Interviewer: What is the target?

Designer: It is an RNA polymerase sigma factor, or possibly one domain of it, from the bacterial candidate phyla.

Interviewer: These are the sequences.

Target: MEAISDDFENLIQWAKNGDERAMTRLITIHKGLVFTIILRMTNDYDASQDLTQETFIKVFMNIKKVKNTDHLKPWICTIARNVVRDYFRKAKRNQTISFEDVKDLHGHSEIEITRKRIIIQDALAKLAERDRMLLTLAYYQGLSLKEVAEVMKMNEANVKVCIHRARKRLRKHLEGYEHELLSAS

Starting minibinder: MRRRRRLSRRIRRAFSRIYREGFDADEPSWTVIVRMLREALRLSGGDRELAEEVLREFLRRNPELMRPD

Where do they meet?

Designer: On a largely helical target surface, where Met23, Ile27, Phe56, Ile57, Phe60 and Met61 lie among polar residues such as Glu20 and Gln53. The binder presents its second and third helices and its tail. All structures and outcomes here are model predictions, untested by experiment.

Interviewer: The first trial is R35H. What happens?

Designer: Arg35, in the binder's second helix, forms a salt bridge with the target's Glu20. The variant scores above the start and becomes the working design. His35 lies against Glu20 and hydrogen-bonds to it, so a compact polar partner may suit this spot.

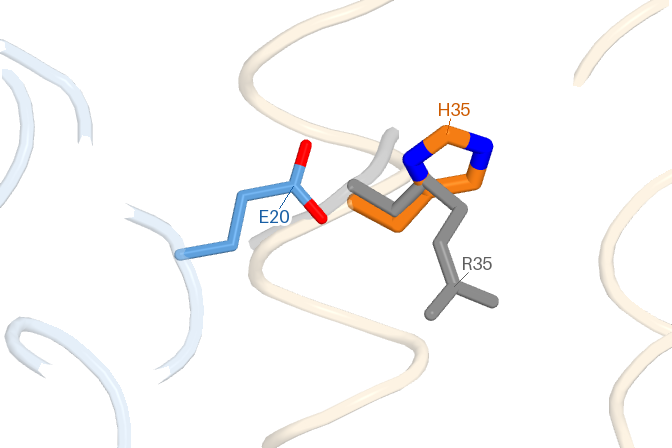
R35H beside the target's Glu20, with the old side chain gray, the new one orange and target residues blue. Dashes in these pictures mark polar contacts in a single prediction; some don't hold up in repeat predictions, and the text doesn't count them.

Interviewer: And R38K, one turn along?

Designer: Arg38 pairs with the target's Glu20 and hydrogen-bonds to the backbone of Gly18. Computed binding is essentially unchanged, so arginine stays. Lysine keeps the hydrogen bond without the salt bridge, suggesting that this charge pair is dispensable.

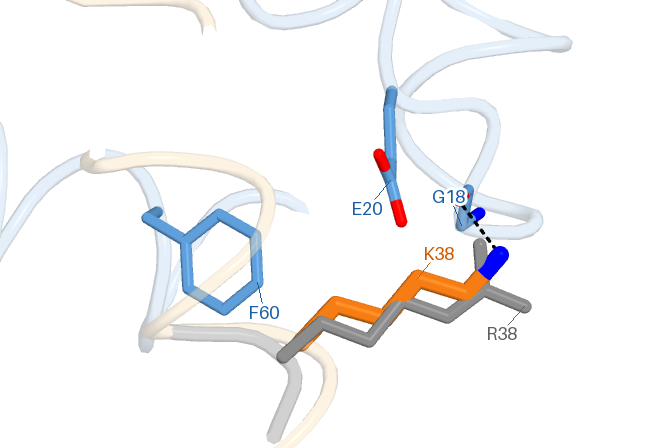
R38K with the target's Gly18, Glu20 and Phe60.

Interviewer: What about E52R, in the third helix?

Designer: Glu52 rests on the target's Ile57 and Met61. The modelled interface deteriorates, and the change is dropped. Arg52 retains only Ile57, and its positive charge may be unwelcome near the target's Lys58.

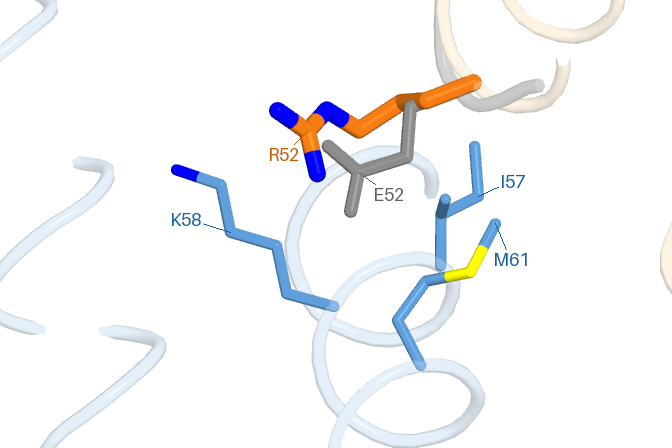
E52R with the target's Ile57, Lys58 and Met61.

Interviewer: How does P68L fare in the tail?

Designer: Pro68 just grazes the target's Tyr45 and Gln49. The change is predicted to be harmless, but is not adopted. Leucine settles against Gln49 and Thr52, apparently adding little at this edge of the site.

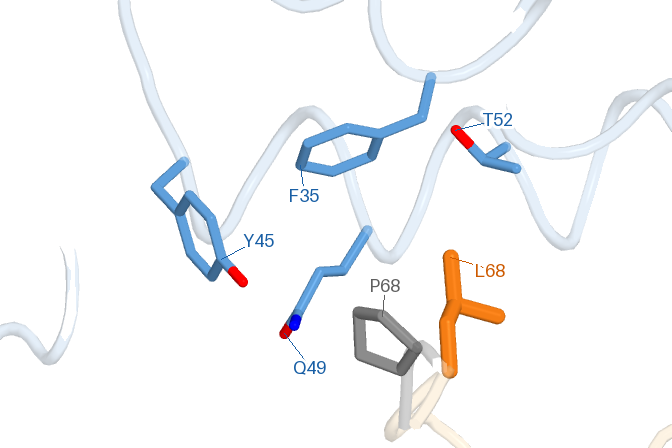
P68L with the target's Phe35, Tyr45, Gln49 and Thr52.

Interviewer: And nearby M66R?

Designer: Met66 leans on the target's Gln53. Computed binding goes up, and the change is kept. Arg66 preserves that contact and adds a salt bridge to the target's Asp50, which probably outweighs the binder's Glu52 slipping off Met61.

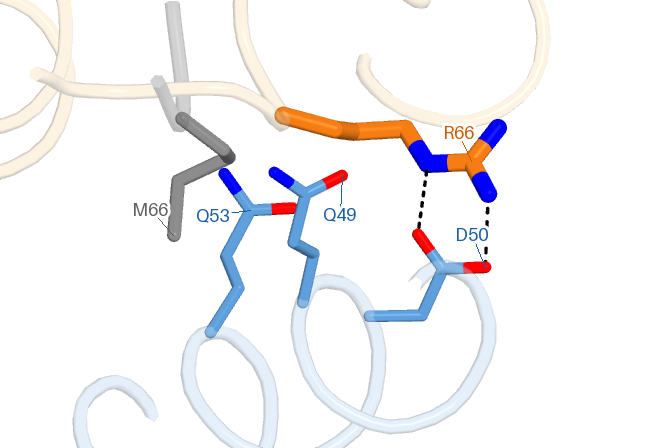
M66R with the target's Gln49, Asp50 and Gln53.

Interviewer: What does L55V do?

Designer: Leu55, in the third helix, touches the target's Ile57. The modelled interface improves, so valine joins the working design. It touches the same residue, leaving the gain unexplained by contacts, though a smaller hydrophobic group may fit more comfortably.

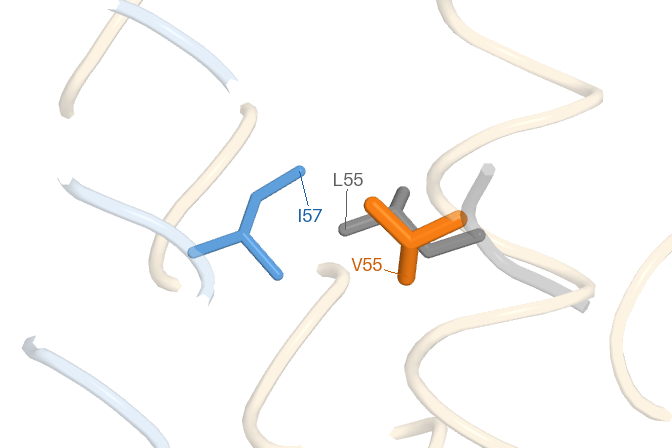
L55V with the target's Ile57.

Interviewer: What comes of R38I+V55R?

Designer: Arg38 now lies against the target's Glu20, and Val55 against Ile57. The pair scores far below the working design and is discarded. The model cannot place this binder reliably. A long, charged side chain against Ile57 is a plausible cause, but neither change is tried alone.

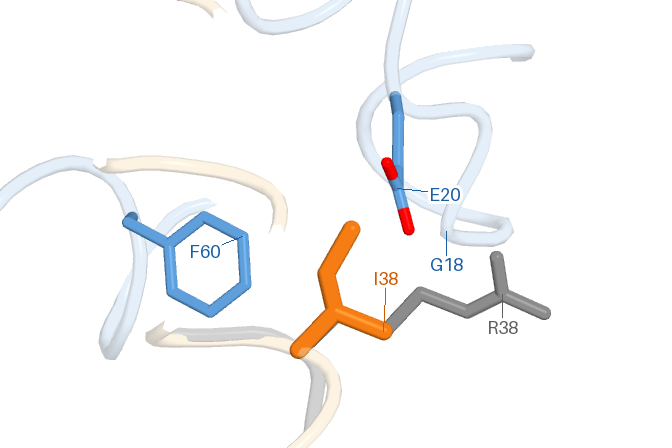
R38I, overlaid on the earlier design's pose, with the target's Gly18, Glu20 and Phe60.

Interviewer: And R48S?

Designer: Arg48, in the third helix, contacts the target's Met61 and hydrogen-bonds to its backbone. Computed binding holds about level, and Arg48 remains. Serine loses the bond but still touches Met61, and the binder's Ala51 joins it, perhaps compensating.

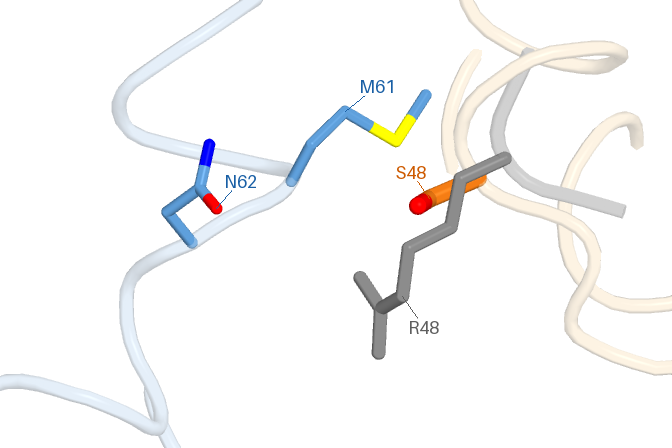
R48S with the target's Met61 and Asn62.

Interviewer: What happens with W30K?

Designer: Tryptophan at this second-helix position spans the target's Ile27, Gln53 and Phe56. Replacing it is predicted to be very harmful, so it stays. No dependable pose emerges with lysine, whose thin, charged chain presumably cannot cover that largely hydrophobic patch as a broad ring does.

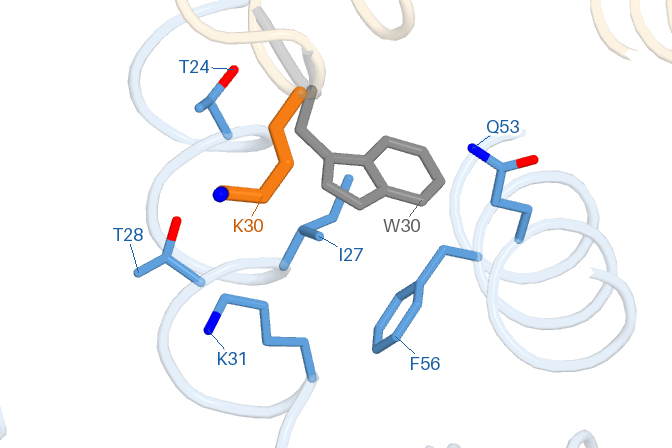
W30K with the target's Thr24, Ile27, Thr28, Lys31, Gln53 and Phe56.

Interviewer: How about V34A, on the same helix?

Designer: Val34 nestles against the target's Glu20, Met23 and Thr24. Computed binding goes down sharply, and valine is retained. Alanine touches Glu20 and Phe60 but misses Met23 and Thr24, while the binder's His35 loses its hydrogen bond. Valine's branches probably fill space needed to seat the helix.

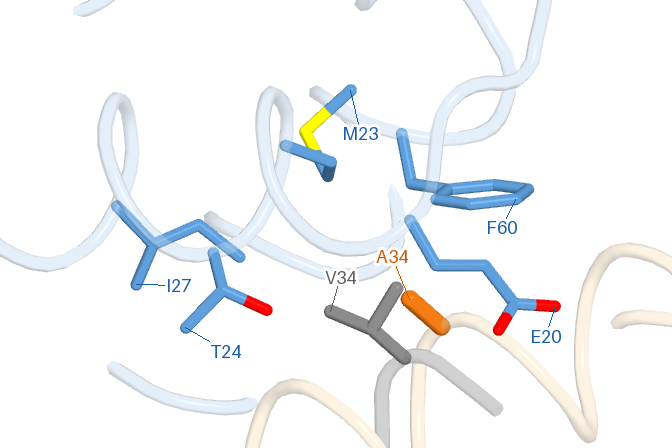
V34A with the target's Glu20, Met23, Thr24, Ile27 and Phe60.

Interviewer: And alanine at another position, R38A?

Designer: Arg38 still rests against the target's Glu20. The variant scores level with the working design and is set aside. Ala38 also touches Glu20, although the binder's Arg66 leaves Gln53. Position 38 seems not to require length or charge.

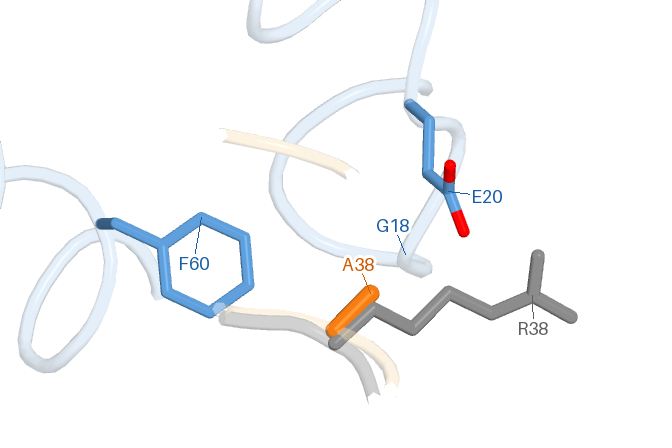
R38A with the target's Gly18, Glu20 and Phe60.

Interviewer: What about E52D+R66L?

Designer: Glu52 here contacts the target's Ile57 and Met61 and pairs with Lys58, while Arg66 pairs with Asp50 and touches Gln53. The modelled interface deteriorates greatly, and neither change is kept. Asp52 hardly reaches Ile57 or Met61, and Leu66 keeps only Gln53. The salt bridges vanish, as does a backbone hydrogen bond from the binder's Leu65 to Gln53. Lost reach and lost charge could both contribute.

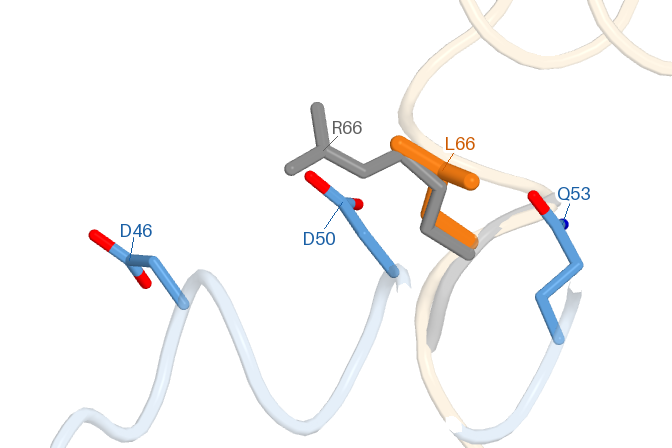
R66L with the target's Asp46, Asp50 and Gln53.

Interviewer: How does L59M turn out?

Designer: Leu59, in the third helix, sits against the target's Gln53. The change is predicted to be harmful, so leucine stays. Methionine reaches Ile57 as well, and the binder's Arg66 gains a backbone hydrogen bond to Gln53, so the contacts do not account for the decline.

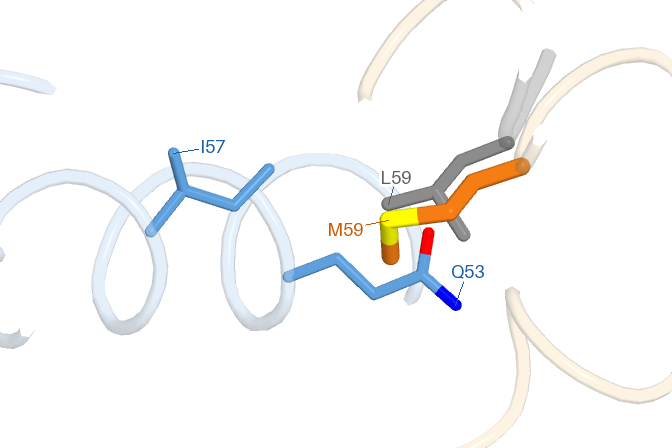
L59M with the target's Gln53 and Ile57.

Interviewer: And R38K+R48K?

Designer: Arg38 touches the target's Glu20, while Arg48 contacts Met61 and bonds to its backbone. The pair scores above the working design, and both changes carry forward. Lys38 adds a salt bridge to Glu20 and a hydrogen bond to Gly18's backbone, and Lys48 preserves arginine's contacts. The new bonds may help, but R38K alone makes no difference in an earlier design, so neither lysine can take sole credit.

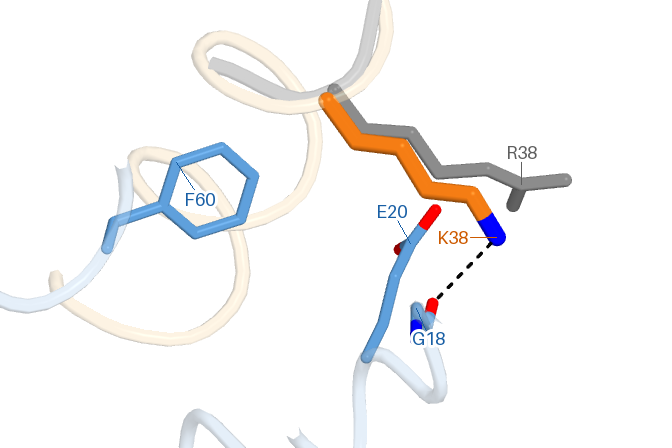
R38K with the target's Gly18, Glu20 and Phe60.

Interviewer: What does V34Q+L37N do?

Designer: In the second helix, Val34 meets the target's Glu20, Met23 and Thr24, and Leu37 covers Ile57 and Phe60. Computed binding goes down steeply, and the pair is rejected. The binder's placement becomes uncertain. Burying polar amides against a hydrophobic surface is probably costly, though their separate effects are unknown.

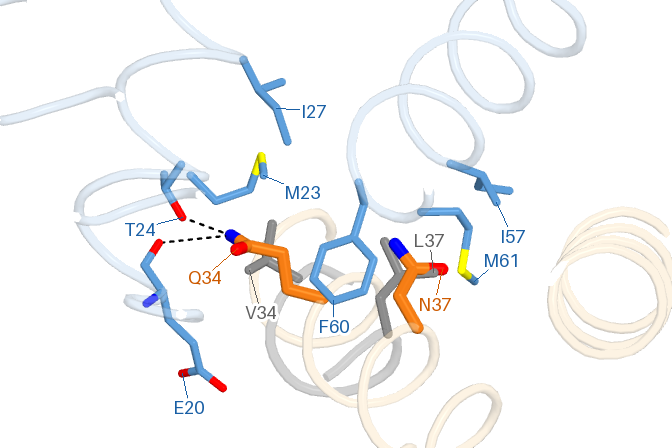
V34Q+L37N with the target's Glu20, Met23, Thr24, Ile27, Ile57, Phe60 and Met61.

Interviewer: And E27D+D69F, both in loops?

Designer: The binder's Glu27 has no lasting target contact, and its Asp69 only brushes the target's Lys31. The variant scores below the working design and is dropped. Asp27 stays out of contact, while Phe69 lies against Lys31 and Phe35. Meanwhile the binder's Glu52 loses Met61 and its Arg66 loses Gln53, hinting at a shifted fit that cannot be pinned on either change.

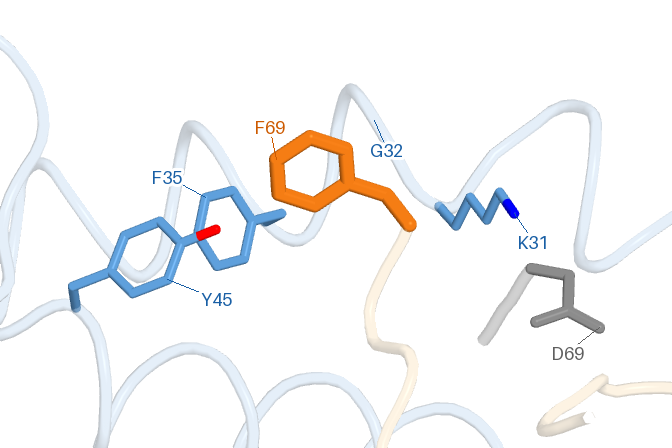
D69F, with the old binder overlaid on the new pose, beside the target's Lys31, Gly32, Phe35 and Tyr45.

Interviewer: Which design is best overall?

Designer: The one carrying R35H+R38K+R48K+L55V+M66R. It scores far above the start, and its interface is predicted with confidence.

Final sequence: MRRRRRLSRRIRRAFSRIYREGFDADEPSWTVIVHMLKEALRLSGGDKELAEEVVREFLRRNPELRRPD

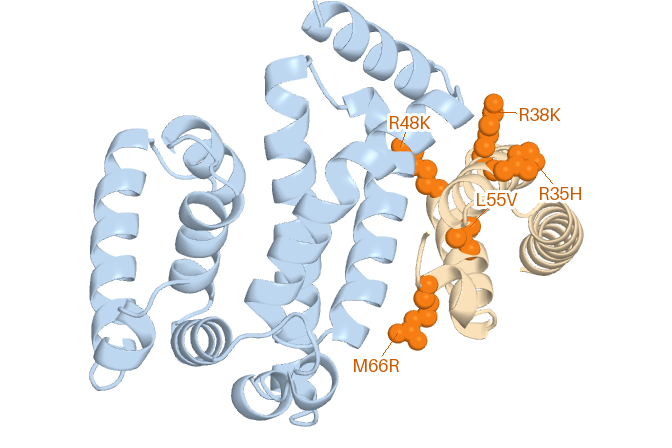
The final complex, with the target pale blue, the binder pale orange and side chains differing from the start as orange spheres.

Interviewer: So what does this target want from a binder?

Designer: The predictions favor a hydrophobic core on the binder: broad, aromatic Trp30 over the target's Ile27 and Phe56, branched Val34 against Met23 and Thr24, Leu37 over Ile57 and Phe60, and compact Val55 on Ile57. They prefer leucine to methionine at position 59.

Around that core, they favor the binder's His35 hydrogen-bonding to the target's Glu20, Arg66 pairing with Asp50, and glutamate over arginine at position 52. Lysines at 38 and 48 help together, although each position tolerates a small residue. The predictions argue against shrinking Val34, putting charged or polar groups in the core, or assuming that extra hydrophobic contacts at the tail will improve the design.